User: The target is the ASCH domain-containing protein from Vagococcus salmoninarum.

Target sequence: MKLLKIGGKTMTYFSEIVAFGSSESEQTHLAQLVLQGDKIATSSLAELYPLRQLPLSKIGDIWQIQDGQQHVICYVQVTNVLEQPFGKIDSTFAIAEGDGSYANWYQIHETYYTKLLKKHGVTLTNQTPLICTWFTLIPDPSLSL

Starting minibinder: QKLAKLRIDFTQLGPNATLEEKIEVVRILAKKFGVSDELLEESIAKLRKMPNAKTFYLPVYVKDFR

In silico complex, binder last:
Amino acid sequence: MKLLKIGGKTMTYFSEIVAFGSSESEQTHLAQLVLQGDKIATSSLAELYPLRQLPLSKIGDIWQIQDGQQHVICYVQVTNVLEQPFGKIDSTFAIAEGDGSYANWYQIHETYYTKLLKKHGVTLTNQTPLICTWFTLIPDPSLSL
Amino acid sequence: QKLAKLRIDFTQLGPNATLEEKIEVVRILAKKFGVSDELLEESIAKLRKMPNAKTFYLPVYVKDFR
């Protein structure tokens, strides 16, 4: 949560909203995996952060998870952030991301990352750096006021 | 680009918050989240129809996480 000041008044707002995946059905499925405890990690392309001027995720960050219809499903807190090469991703991380196996993870992410990088004239390789982020379910942070 | 809804709790502005104060919050948050001018003006039009709203949902763009 972050602070906003308007004149002499202060309010909080939720600054980190996440919808995993591309299609509405995929976003809904992945949000349910997070709620069920089956998805406890995500990966993203390290190279897109400077190109889009986006801040990196940090340990302690709280994310609101939404589904493909923009319903709030749950909240998570980031517990770890590591940079790893695409070629170094293993089955433990693939299961943590909710994909069930390395083979399924690879097929999905090779296609997805190739498409995203192509928009910027970049080729996916085994050396392409990923930001791997782990998280855990937490209660709605607005309820602990 | 993917859309999500940012929940805005206007009760934090106190019981005497004006519609114009609520609109200013929406404009500031839209800028922070990079919301298009079209989505912003649609959102403000909705808020003007609900001047006593305690909670408002602003459409925002989100990152390409999988």

All structures and binding outcomes here are computed predictions, not assay measurements. What does the binder replacement F65H do?

Model: It ranks about the same, so the starting design remains the current lead. Like phenylalanine, H65 rests against target V18, F20, S44 and W63 and shares a backbone hydrogen bond with G21. It also hydrogen-bonds to target E16. Either flat ring seems to fit.

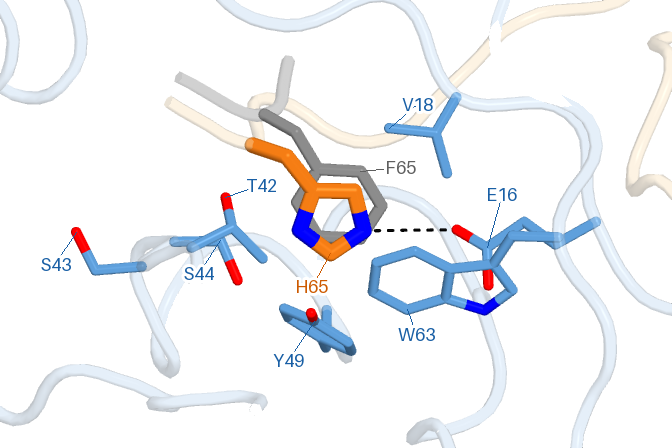
F65H near target E16, V18 and W63, with the old side chain gray, the new one orange and target residues blue. These views use one predicted model apiece and draw its polar contacts as dashes; the text follows the consensus of the predictions, so the two can differ.

User: What about D9N with E21K?

Model: This candidate is a poorer predicted binder and is dropped. Position 9 hardly reaches the target either way. The charge reversal at 21 removes a salt bridge to target K9 and puts lysine near target K5, a plausible but unisolated cause.

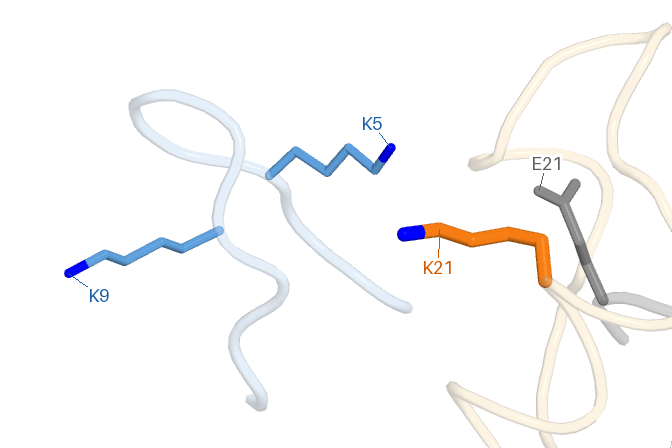
E21K with target K5 and K9.

User: And Y61P?

Model: It ranks better and becomes the current lead. Neither residue holds a steady target contact here, so the contacts don't explain the gain.

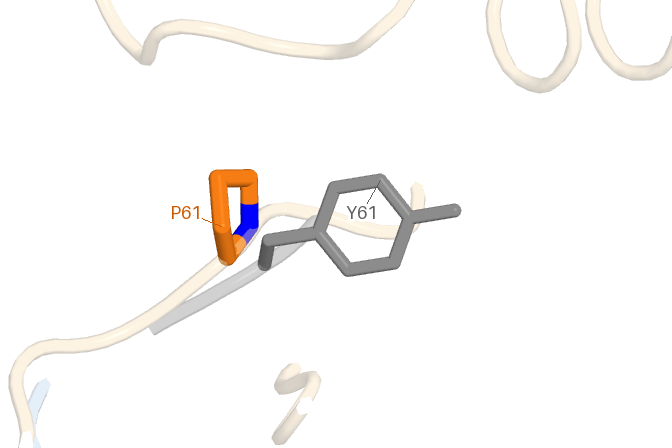
Y61P, with no target residue close enough to draw.

User: How do K5P and D37E fare?

Model: The pair is computed to be strongly unfavorable and is discarded. In the binder's first strand, position 5 loses its backbone hydrogen bond to target Q66 and its packing on Q70, while binder K2 releases target A19 and G21. Proline may disrupt this arrangement. Position 37 stays clear of the target.

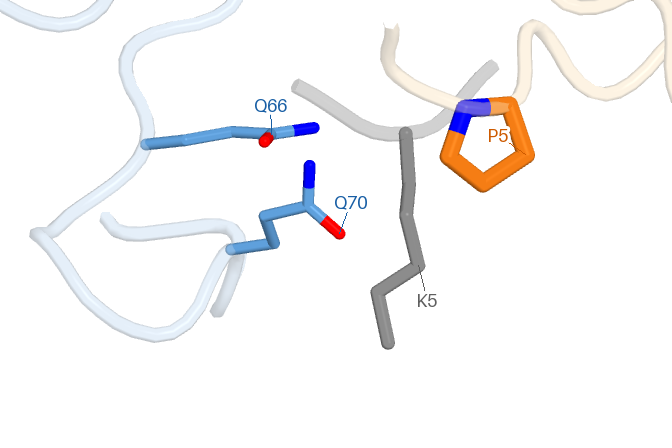
K5P with target Q66 and Q70.

User: What about L3F, A4R and V25A?

Model: Together they give a better predicted binder, now the current lead. Where alanine only grazed the target, R4 lies against I17 and Q70 and hydrogen-bonds to Q27, Q66 and the D67 backbone. Binder positions 2, 3 and 5 lose their hydrogen bonds to the target, and A25 retains only target I6. Arginine's reach may compensate, though it isn't tested alone.

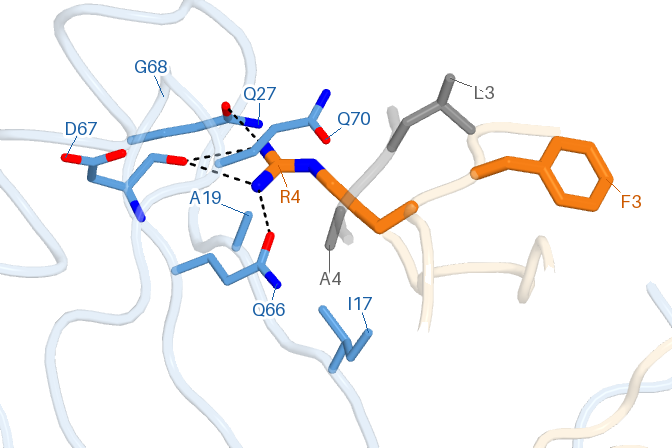
A4R and L3F near target I17, Q27, Q66, D67 and Q70.

User: And Q12K?

Model: The ranking is essentially unchanged, and the current lead stays. In this binder loop, lysine still leans on target M11 but loses glutamine's hydrogen bonds to T12, which therefore look dispensable.

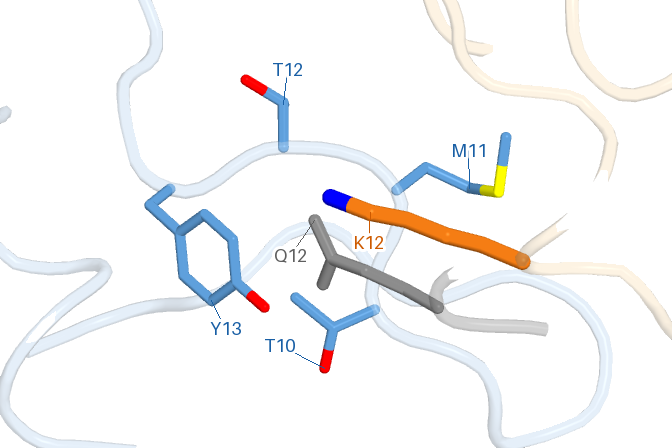
Q12K with target T10, M11, T12 and Y13.

User: What happens with R4Y and E21Y?

Model: They are predicted to destabilize the complex greatly and aren't kept. Y4 touches target I17 and A19 but makes none of arginine's hydrogen bonds. Y21 trades the salt bridge with target K9 for hydrogen bonds to the I6 and G7 backbone. Either loss could matter.

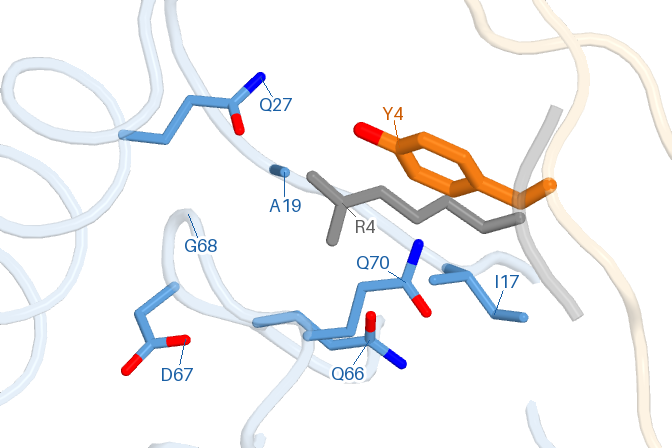
R4Y near target I17, A19, Q27 and Q66.

User: And K5P with D64Y?

Model: This candidate ranks better and takes over as the current lead. Y64 gives up aspartate's salt bridge to target R52 and packs against R52 and L116, which may suit a broad ring. Binder K5 had already lost its bond to target Q66, perhaps explaining why proline is now tolerated.

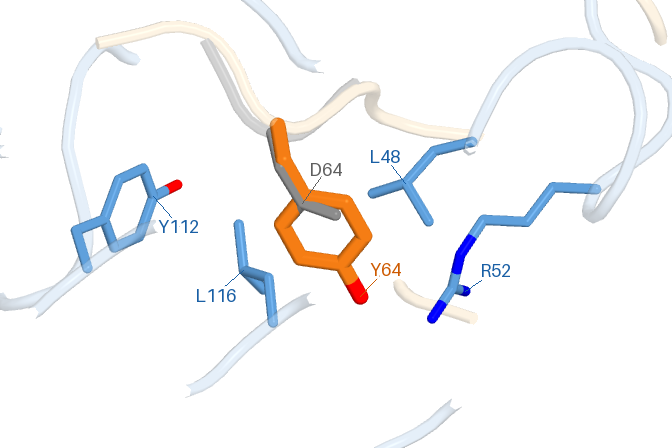
D64Y with target L48, R52, Y112 and L116.

User: What about Q12T, E21D and Y64E?

Model: The result is a far poorer predicted binder, so the current lead stands. E64 restores the salt bridge to target R52 but loses tyrosine's packing. The shorter D21 no longer holds target K9, and T12 shifts from target M11 and T12 to K2 and L3. The cause can't be assigned to one replacement.

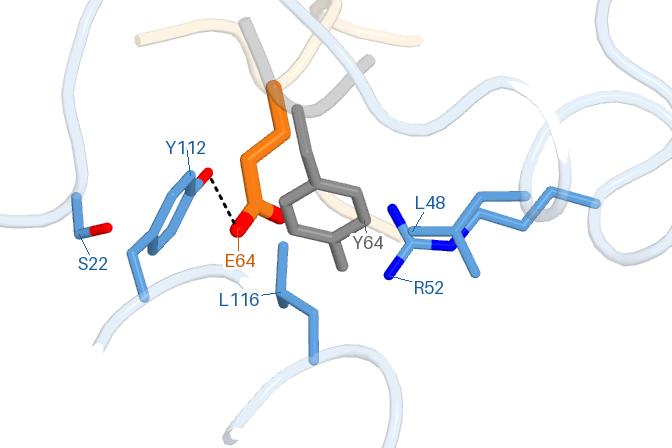
Y64E near target R52 and L116.

User: And L13M?

Model: It is computed to be unfavorable and is left out. Both loop side chains touch target I6, K9 and M11, so the contacts offer no explanation. Leucine's branched, less flexible shape may fit better.

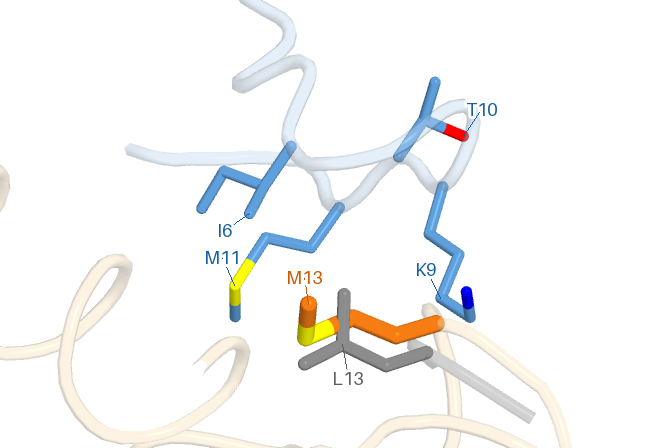
L13M with target I6, K9, T10 and M11.

User: What does K63E do?

Model: It ranks far worse and is set aside. Lysine lies along target Y49, L54 and P55, hydrogen-bonds to the P55 backbone and forms a salt bridge with E16. With glutamate, no reliable binding arrangement emerges. Repulsion from target E16 is a likely reason.

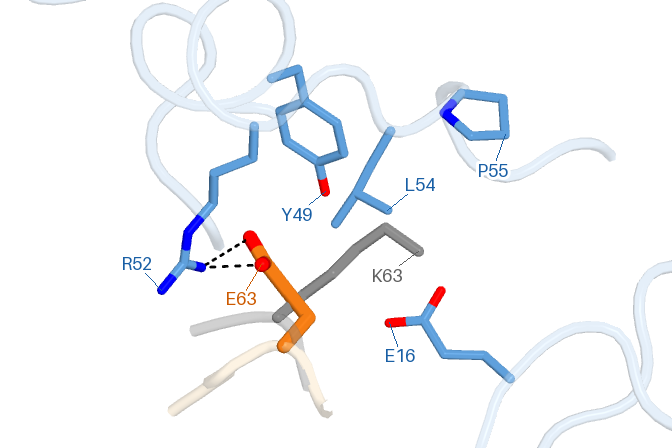
K63E near target E16, Y49, L54 and P55.

User: And F33A?

Model: Alanine is predicted to destabilize the complex sharply, so F33 stays. From the binder's first helix, the ring covers target F14, S15 and E16, whereas alanine just brushes S15. The lost coverage probably matters, and binder K63 also slips off target Y49 and P55.

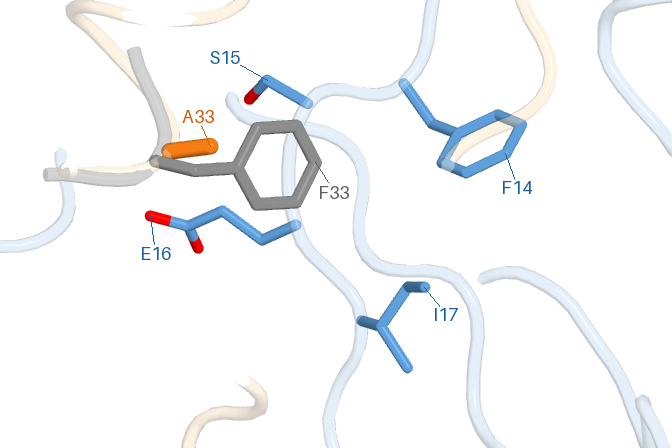
F33A with target F14, S15, E16 and I17.

User: How about I28R with Y64N?

Model: The pair ranks worse and isn't carried forward. R28 keeps isoleucine's contact with target L4 and adds a hydrogen bond to the target K5 backbone. N64 leaves target R52 and L116 for the backbone of A19 and G21. The new bonds apparently don't repay the lost packing.

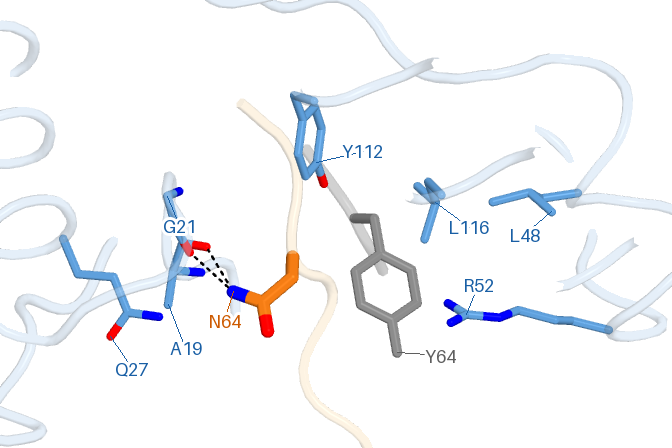
Y64N near target A19, G21, R52 and L116.

User: And L13I, E21Y and A25G?

Model: This candidate is a much poorer predicted binder and is passed over. I13 keeps target M11 but loses I6 and K9, while Y21 touches K9 without a salt bridge. Position 25 remains marginal to the interface, though glycine may loosen the binder's helix.

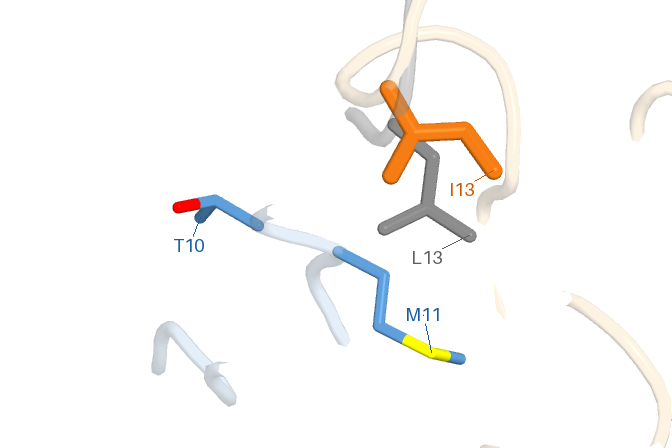
L13I with target T10 and M11, the old binder overlaid on the new pose.

User: What about A17S, P61K and K63M?

Model: They rank about level with the current lead, which is retained. Position 17 still only skims target K9, and K61 loses the contact proline now makes with target L54. M63 lacks the salt bridge but rests on target E16 and L54, with backbone hydrogen bonds to I17 and A19. A positive charge there seems optional, at least in this combination.

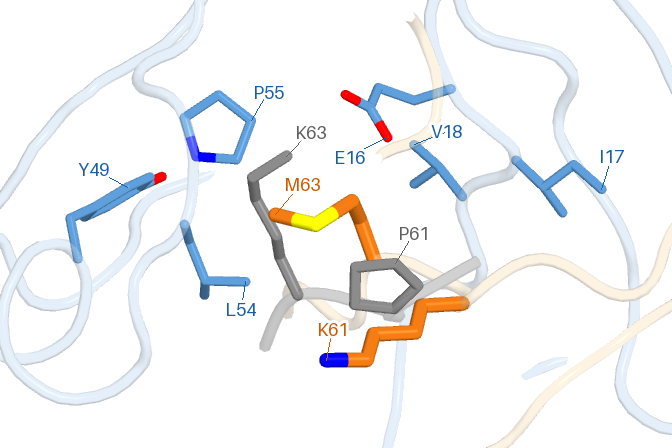
K63M and P61K near target E16, I17 and L54.

User: And L6N, P61A and Y64D?

Model: The combination is computed to be highly unfavorable. N6 keeps target I17 but loses F14, and A61 scarcely reaches target L54. D64 regains the salt bridge to target R52, while binder R4 loses its hold on target I17, D67 and Q70. Reduced nonpolar packing may contribute.

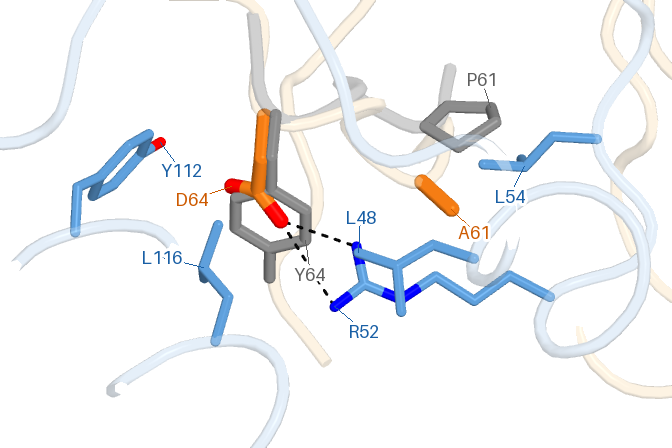
Y64D and P61A near target R52, L54 and L116.

User: Which design comes out best, and what does this target want?

Model: The best carries L3F, A4R, K5P, V25A, Y61P and D64Y. It is a far better predicted binder than the start, with a confidently modelled interface.

Final sequence: QKFRPLRIDFTQLGPNATLEEKIEAVRILAKKFGVSDELLEESIAKLRKMPNAKTFYLPVPVKYFR

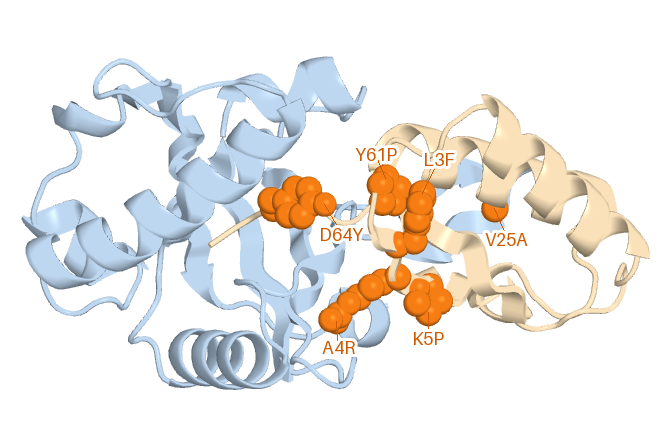
The final complex, with the target pale blue, the binder pale orange and side chains that differ from the start as orange spheres.

The predictions most directly favor a large ring at binder 33 over target F14 to E16, leucine over methionine at 13, and proline over tyrosine at 61. Combined replacements suggest arginine at 4 for target Q27 and Q66, glutamate at 21 for target K9, and tyrosine at 64 against target R52 and L116.

Binder 65 accepts phenylalanine or histidine beside target F20 and W63. Binder R66 forms salt bridges with target E26 and D99, but is never varied.

The predictions argue against an acid at binder 63, alanine at 33 and, less certainly, small polar or acidic residues at 64. Proline at 5 appears acceptable only once that position no longer bonds to target Q66.